Substitutions in an antibody Fv directed at a pRiA4b ORF-3 family protein

The target is a plasmid pRiA4b ORF-3 family protein from Bradyrhizobium, with the sequence: MSLNTTAVRVKVILKEVKPEVMRRLVVPVTLRLDRLHLTLQAAFGWTNSHLFEFLAGEGRWGIPDSDGDFGPQPIDARKARLSDVVRETGAKTIHYLYDFGDSWDHVIKLEKWFENTTD

The starting Fv, numbered sequentially along each chain, is: VH: EVQLVESGGGLVQPGRSLRLSCTASGFTFSDYRMSWVRQAPGKGLEWVAEIRSKADNYHTEYAESVKGRFTISRDDSKSIVYLQMNSLRTEDTALYYCTRPKEFGIIIDGLSIYYMDVWGKGTTVTVSS VL: DIQMTQSPSSVSASVGDRVTITCRASQSILGSLNWYQQKPGKAPKLLIYAVSFLESGVPSRFSGSGSGTDFTLTISSLQPEDFASYFCQQYSRNTWTFGGGTKVEME

The predicted pose of the binder on its target:
């Protein structure tokens, strides 16, 4: 990812369903992960009623639970951008987990990077 | 502060013409599409017309109810969008809002997402005998 | 053109109530579904854009959801300032369409 990169096309795949359900998004590289979560909710028609996490490399991003969890906490998704995830991990695939009880795992493949996409 | 100020409304007879103006300030007007939305007394909102930026060749779109009678145009040097309304009918009676469509910046399956983030206070057009 | 059917046309509610407003599109739409609030004598105000994103300054008691043809605006706990009319709006095929509106009024 170059310093002039402003957007990325991602392929988001829901693995638990056949035939495969997929969306392609073009998003700003500066999009916060909590807003990426909302974008994915809208793209797949979900109600934002469950916990979520993003996983890439050794990193885990979500909403930290200060009141009820004594285990390791995720990095706060409200303070992390997609570009931070890629820069810190070098990952080309990000996992998006939503509704941990039903095991909705989505694979986010980083396909193409753009400069000045708002031109 | 981003502002849109409409003017040019008034009372006119059916069959006559009227030109509305909307003066924009607080943003780079030439980069944005501009739209008109109207609201008849006691009724809901109805989109009327839209004009795109110079980068999109000033492409225009119209609601079917006004196509052929209304013309939207813009003057980027003055930051003004116009609505020329010809052959006015009583059903054109409404409060006319100038609005600024904004691109979300996210594309889903090849489709751009838009919403109207700024609205003027409107100018009233009354078409009556 | 895509028609937007908004329901209910009005609802009487009390402060603290949960209010749900729905919009149904005549054809599937993807992402350009927005909600506006309008108080008497005022211009519409953007509330939610792109289905579920709150505009700056909008309280978190407002939420949006849906996909395809079915979309919902929810006010989780109605406040006195929320008595207003609400309109859904879509953009597709180079045209905008509004729903007919829902008036939320004090019971």
């Amino acid at each position: 990812m170059s310093l002039n990169t402003t957007a990325v096309r991602v392929k988001v795949i829901l693995k638990e369903v056949k035939p495969e359900v997929m969306r392609r998004l073009v998003v700003p590289v500066t999009l916060r992960l909590d807003r990426l979560h909302l974008t994915l909710q809208a793209a797949f028609g979900w109600t934002n009623s469950h916990l979520f996490e993003f996983l890439a490399g050794e990193g885990r991003w979500g909403i930290p639970d200060s009141d009820g969890d004594f285990g390791p906490q995720p990095i706060d998704a409200r303070k992390a951008r997609l570009s931070d995830v890629v820069r810190e991990t070098g990952a080309k695939t990000i996992h998006y987990l939503y509704d941990f009880g039903d095991s909705w795992d989505h694979v986010i493949k980083l396909e193409k990077w753009f400069e000045n996409t708002t031109d | 502060e981003v502002q849109l100020v409409e003017s040019g409304g008034g009372l006119v007879q059916p069959g006559r013409s009227l030109r509305l103006s909307c003066t924009a300030s607080g943003f780079t007007f030439s980069d944005y599409r501009m739209s008109w939305v109207r609201q008849a007394p006691g009724k809901g909102l109805e989109w009327v017309a839209e004009i795109r930026s110079k980068a999109d060749n000033y492409h225009t779109e119209y609601a079917e109810s006004v196509k052929g009678r209304f013309t939207i145009s813009r003057d980027d040097s003055k930051s003004i969008v116009y609505l020329q309304m010809n052959s006015l009918r009583t059903e054109d009676t409404a409060l006319y809002y100038c609005t600024r469509p904004k691109e979300f910046g996210i594309i889903i399956d090849g489709l751009s997402i838009y919403y109207m983030d700024v609205w003027g206070k409107g100018t009233t057009v009354t078409v009556s005998s | 053109d895509i028609q937007m059917t908004q329901s209910p046309s009005s609802v009487s509610a009390s402060v603290g109530d949960r209010v749900t407003i729905t919009c149904r599109a005549s054809q599937s739409i993807l992402g350009s579904l927005n909600w506006y609030q309008q108080k008497p004598g005022k211009a519409p105000k953007l509330l939610i854009y792109a289905v579920s994103f709150l505009e700056s300054g909008v309280p978190s008691r407002f939420s949006g959801s849906g996909s395809g043809t079915d979309f919902t605006l929810t006010i989780s706990s109605l406040q006195p300032e929320d008595f207003a009319s609400y309109f859904c709006q879509q953009y597709s095929r180079n045209t905008w369409t509004f729903g007919g509106g829902t008036k939320v009024e004090m019971e």

All structures and binding effects described here are computed, and none has been measured.

The first mutant combines heavy-chain Ile106Val in CDR-H3 with light-chain Ser52Leu in CDR-L2, and is predicted to bind far more tightly than the starting design. The starting Fv cannot be placed reliably on the target. In the mutant, Val106 lies against target Val27, in a strand, and Thr39, in a helix, while Leu52 meets target Gln41 and Ala42 on that helix. The smaller valine may fit better between strand and helix, and leucine offers nonpolar surface that serine lacks, but their contributions cannot be separated. Both are carried forward.

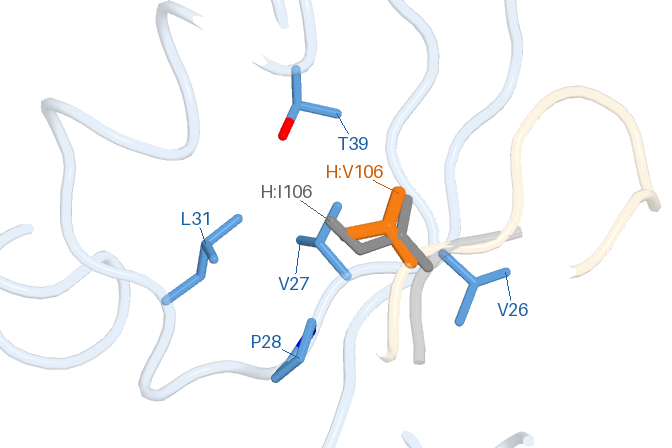
Heavy-chain Ile106Val is shown with the old side chain in gray, the new one in orange, and target Val26, Val27, Pro28, Leu31 and Thr39 in blue. Each close-up shows one of several predicted models, with close polar atoms joined by dashes; the discussion ignores those that don't recur across predictions.

The heavy-chain substitutions Ile108Val and Ser112Thr, both in CDR-H3, together compromise predicted affinity. Ile108 touches target Leu25 and Ala43, whereas valine, a carbon shorter, reaches only Leu25. Neither serine nor threonine at 112 makes a lasting contact, so the shortening at 108 is the likelier cause. The pair is set aside.

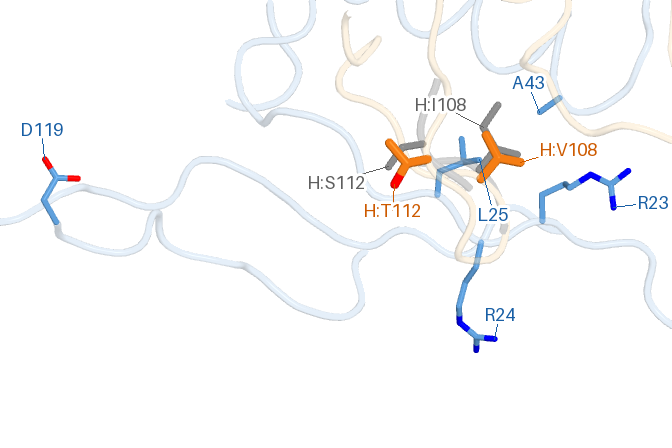
Heavy-chain Ile108Val and Ser112Thr are shown with target Arg23, Arg24, Leu25, Ala43 and Asp119.

With light-chain Gly31Ala in CDR-L1, modelled binding improves. Glycine has no consistent contact with the target, but the added methyl group rests on target Ala42 and probably extends the nonpolar cover of the helix. The gain comes despite the loss of a salt bridge between heavy-chain Asp109 and target Arg23. Ala31 joins the best design so far.

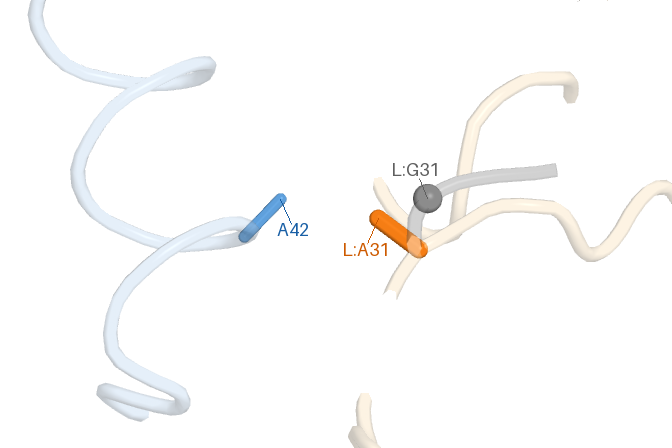
Light-chain Gly31Ala is shown beside target Ala42.

The heavy-chain Asp109Ile mutant, altered in CDR-H3, is expected to form a far weaker complex than the best design so far. Asp109 lies against target Arg23 and hydrogen-bonds to the backbone of target Arg24 through its own backbone and its side chain. Isoleucine keeps the backbone pairing and leans on Arg24 instead of Arg23, but its side chain cannot hydrogen-bond, which plausibly explains the decline. Nearby, heavy-chain Phe104 gains contact with target Thr39, and heavy-chain Val106 takes over from Ile108 against target Leu25. Aspartate is retained.

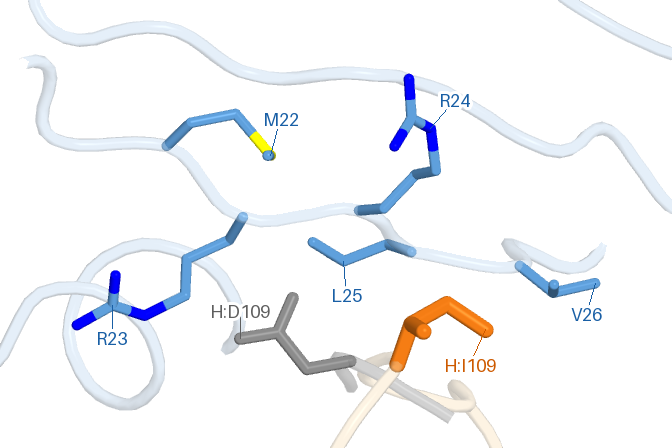
Heavy-chain Asp109Ile is shown with target Met22, Arg23, Arg24, Leu25 and Val26.

Pairing heavy-chain Asp109Glu with the light-chain reversion Ala31Gly lowers computed affinity. Glutamate reproduces the contacts of aspartate with target Arg23 and Arg24, while glycine gives up target Ala42. Since alanine at 31 is favorable as a single substitution, its removal may account for the loss, although a cost from glutamate cannot be excluded. Neither change is kept.

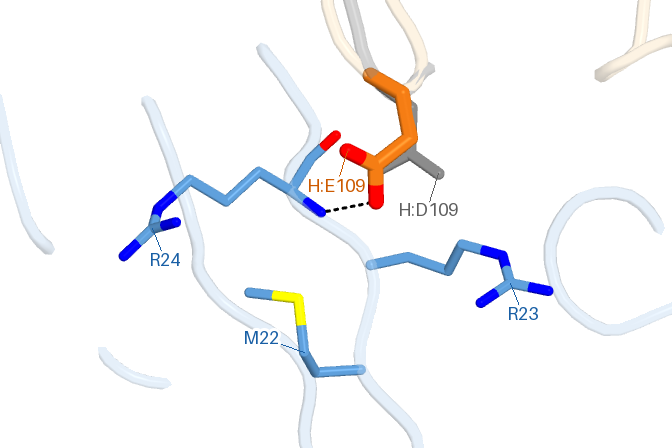
Heavy-chain Asp109Glu is shown with target Met22, Arg23 and Arg24.

With heavy-chain Glu103Ile in CDR-H3, binding is predicted to weaken. Neither side chain engages the target persistently, and the salt bridge from heavy-chain Asp109 to target Arg23 even returns. The contacts do not explain this result, and Glu103 stays.

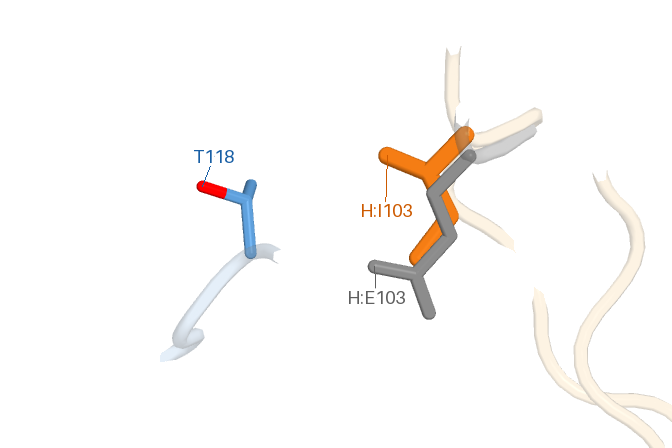
Heavy-chain Glu103Ile is shown with target Thr118.

The mutant carrying heavy-chain Ile107His in CDR-H3 and light-chain Phe53Glu in CDR-L2 is computed to bind far less tightly than the best design so far. Ile107 pairs its backbone with that of target Val26 and also lies against that residue, while Phe53 covers target Arg35, Leu38 and Thr39 on the helix. After the substitutions, the model yields no dependable arrangement of the complex. Glutamate might seem a partner for Arg35, but it would replace a broad ring with a charge beside nonpolar Leu38. The more polar histidine may also contribute, and both substitutions are dropped.

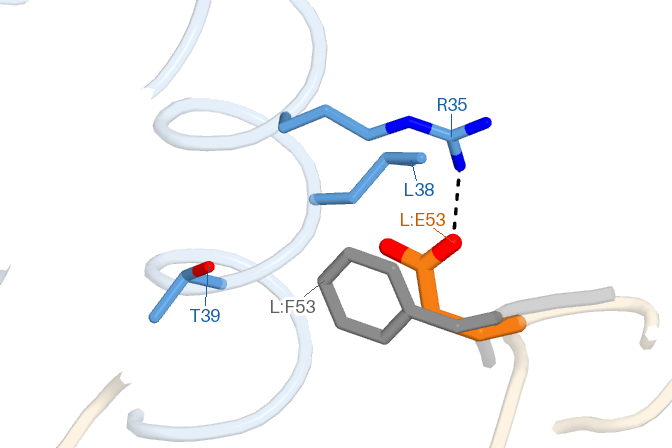
Light-chain Phe53Glu is shown with target Arg35, Leu38 and Thr39.

Heavy-chain Ile108Val together with light-chain Phe53Leu severely compromises predicted affinity. Val108 only grazes target Arg24, Leu25 and Ala43, where isoleucine sits firmly on Leu25 and Ala43. Leu53 keeps target Arg35 and Leu38 but loses Thr39, and contact with target Ala42 passes from light-chain Ala31 to Val51. Both new side chains are hydrophobic, which suggests that size and shape matter as well, though the loss cannot be apportioned between them. Neither is adopted.

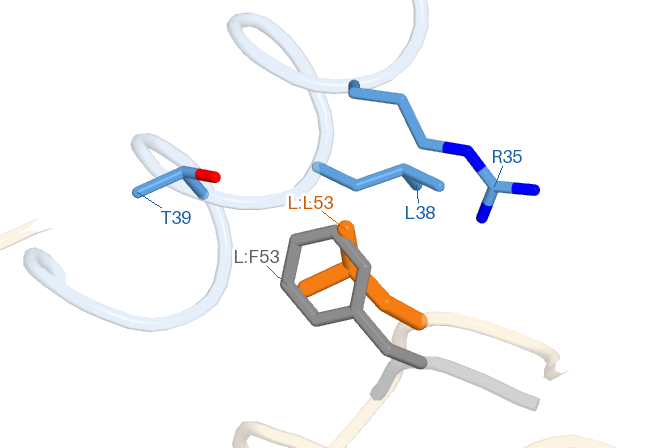
Light-chain Phe53Leu is shown with target Arg35, Leu38 and Thr39.

With light-chain Phe53Asp alone, modelled binding weakens sharply. The ring that spans target Arg35, Leu38 and Thr39 is gone, and the Fv no longer has a well-defined position on the target. This mutant isolates position 53 and suggests that any attraction between a short carboxylate and Arg35 cannot replace aromatic packing. Phe53 remains.

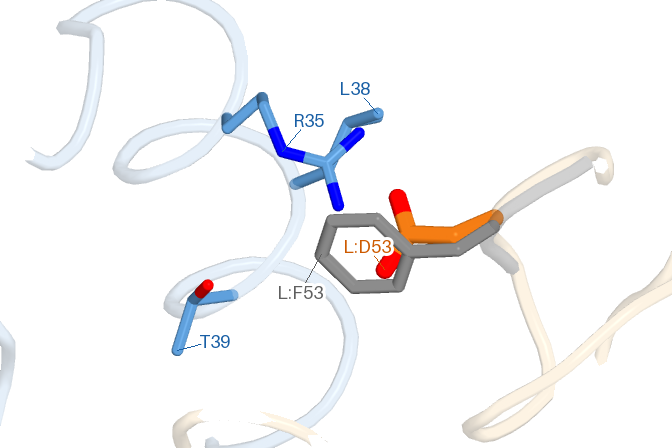
Light-chain Phe53Asp, overlaid on the earlier design's pose, is shown with target Arg35, Leu38 and Thr39.

The heavy-chain Gly105Pro mutant is predicted to bind more tightly than the best design so far. Glycine at this CDR-H3 position merely brushes target Val26, Val27 and Pro28, whereas proline settles against Pro28. Heavy-chain Val106 also gains target Leu25, and heavy-chain Asp109 recovers its salt bridge with target Arg23. Proline adds nonpolar surface and restricts the backbone, so it may hold the loop in a shape that suits the target strand. It is carried forward.

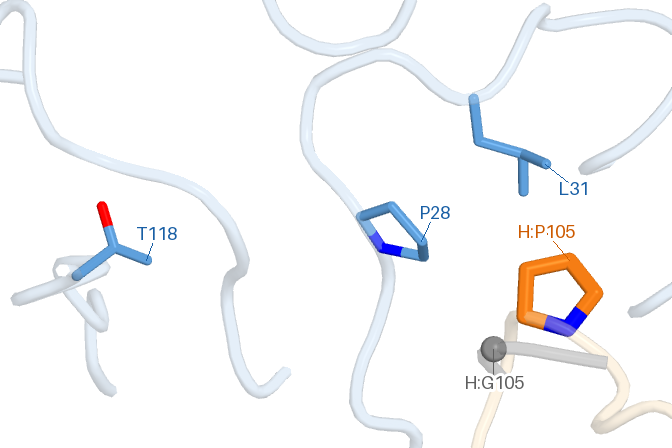
Heavy-chain Gly105Pro is shown with target Pro28, Leu31 and Thr118.

The heavy-chain substitutions Val106Thr and Asp109Trp together greatly reduce expected affinity. Beforehand, Val106 sits among target Leu25, Val27 and Thr39, and Asp109 engages target Arg23 and the backbone of Arg24. The mutant has no trustworthy placement from which to read new contacts. Threonine would bring a hydroxyl into a largely nonpolar site, and tryptophan would exchange a small hydrogen-bond acceptor for a bulky ring. Either could be responsible, and neither is kept.

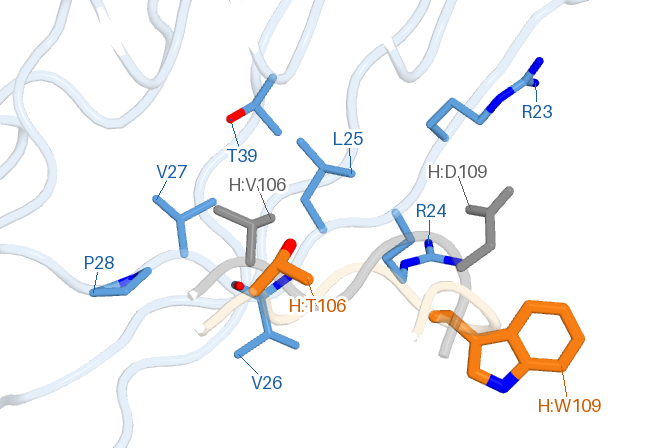
Heavy-chain Val106Thr and Asp109Trp, overlaid on the earlier design's pose, are shown with target Arg23 through Pro28 and Thr39.

With light-chain Leu52Lys, predicted binding falls steeply. In the best design so far, leucine lies across target Leu38, Gln41 and Ala42, and with lysine the geometry of the complex becomes uncertain. These helix residues offer no negative charge, so burying an ammonium group against them is probably costly. Leu52 is retained.

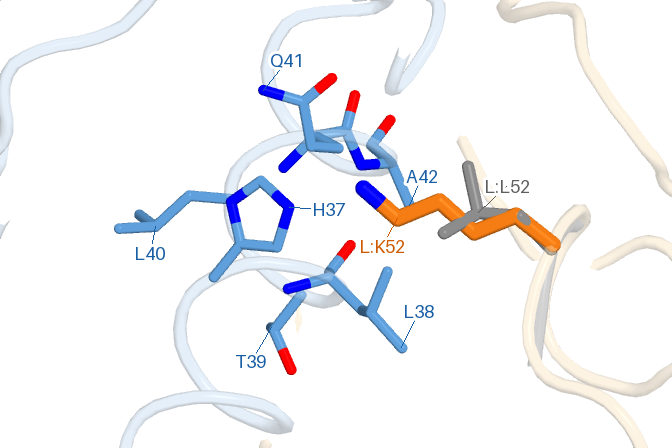
Light-chain Leu52Lys, overlaid on the earlier design's pose, is shown with target His37 through Ala42.

The complex with the heavy-chain Asp109Leu mutant is modelled as far weaker than that of the best design so far. Leucine still touches target Arg23 and preserves the backbone pairing with target Arg24, but it forfeits the salt bridge and the side-chain hydrogen bond to the Arg24 backbone. As with isoleucine, nonpolar contact appears to be a poor replacement for a polar group here. The substitution is discarded.

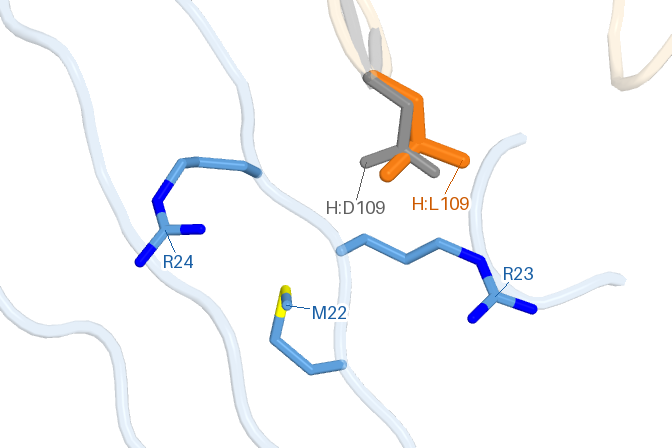
Heavy-chain Asp109Leu is shown with target Met22, Arg23 and Arg24.

The heavy-chain Ile107Leu substitution compromises computed affinity. Leucine keeps the backbone hydrogen bond and the packing that isoleucine has with target Val26, so the contacts leave the difference unexplained. One possibility is that beta-branched isoleucine better supports the extended backbone needed to pair with a strand. Ile107 stays.

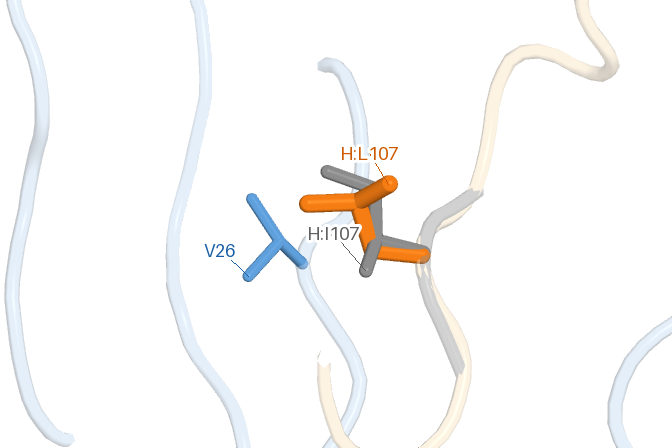
Heavy-chain Ile107Leu is shown beside target Val26.

With heavy-chain Pro105Leu, binding is expected to weaken greatly. Leucine contacts target Pro28 as proline does, but heavy-chain Val106 loses target Leu25. Taken with the result for glycine, this suggests that proline helps by shaping the loop, beyond simply touching Pro28. Proline is kept.

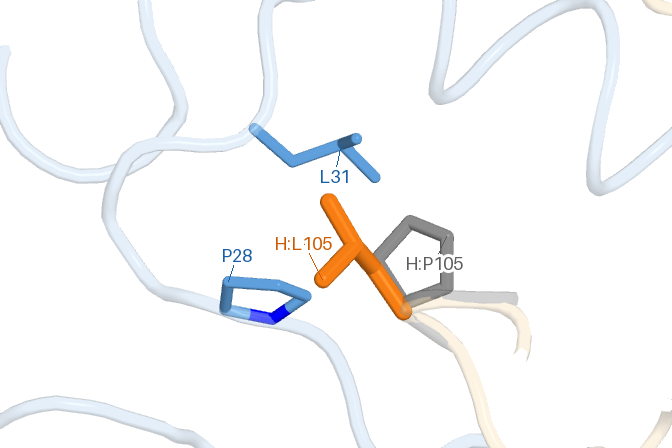
Heavy-chain Pro105Leu is shown with target Pro28 and Leu31.

The heavy-chain Asp109Gln mutant is predicted to bind about as tightly as the best design so far. Glutamine loses the salt bridge but still lies against target Arg23, and it preserves the backbone pairing and the side-chain hydrogen bond with the backbone of target Arg24. Because isoleucine and leucine lack that side-chain bond and fare far worse, the bond appears to matter more than the charge. With no clear gain, Asp109 is left in place.

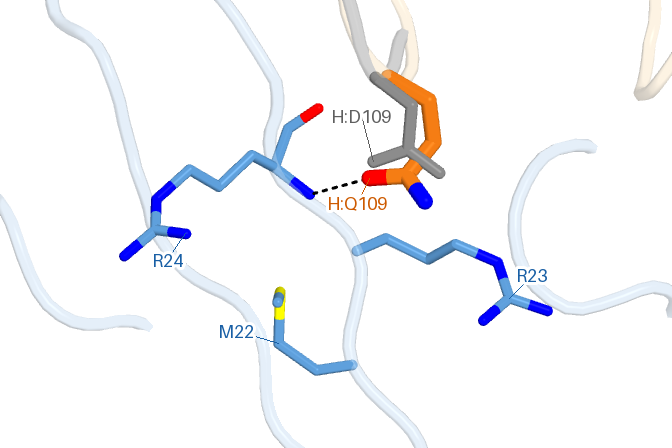
Heavy-chain Asp109Gln is shown with target Met22, Arg23 and Arg24.

The best design overall carries heavy-chain Gly105Pro and Ile106Val with light-chain Gly31Ala and Ser52Leu. It is predicted to bind far better than the starting Fv, and its interface is modelled with confidence.

Its sequence is: VH: EVQLVESGGGLVQPGRSLRLSCTASGFTFSDYRMSWVRQAPGKGLEWVAEIRSKADNYHTEYAESVKGRFTISRDDSKSIVYLQMNSLRTEDTALYYCTRPKEFPVIIDGLSIYYMDVWGKGTTVTVSS VL: DIQMTQSPSSVSASVGDRVTITCRASQSILASLNWYQQKPGKAPKLLIYAVLFLESGVPSRFSGSGSGTDFTLTISSLQPEDFASYFCQQYSRNTWTFGGGTKVEME

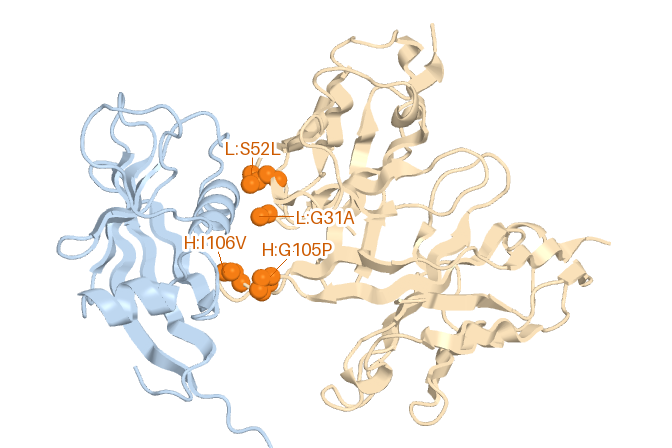
The whole final complex is shown with the target in pale blue, the Fv in pale orange, and the side chains that differ from the start as orange spheres.

The predictions favor a binder that lays CDR-H3 along the target strand from Arg23 to Pro28 while covering the neighboring helix from Arg35 to Ala43. In the heavy chain, they prefer proline at 105 against target Pro28, valine at 106 between strand and helix, isoleucine at 107 paired with target Val26, and probably isoleucine at 108 to reach target Leu25 and Ala43. Position 109 appears to need a side chain that can hydrogen-bond to the target Arg24 backbone, with aspartate and glutamine serving about equally. Heavy-chain Glu103 is preferred to isoleucine despite making no lasting contact.

In the light chain, the predictions favor nonpolar cover for the target helix: a small alanine at 31, leucine at 52 and aromatic phenylalanine at 53. Light-chain Tyr49, a framework residue, hydrogen-bonds to target Arg35, and heavy-chain Phe104 rests on target Thr39, although neither is varied here. The changes to avoid are lysine at light-chain 52, an acidic residue at light-chain 53, hydrophobic residues at heavy-chain 109, and leucine at heavy-chain 105 or 107. Polar residues at heavy-chain 106 or 107, and smaller hydrophobic ones at heavy-chain 108 or light-chain 53, also look unfavorable for predicted binding, though that evidence comes only from paired substitutions.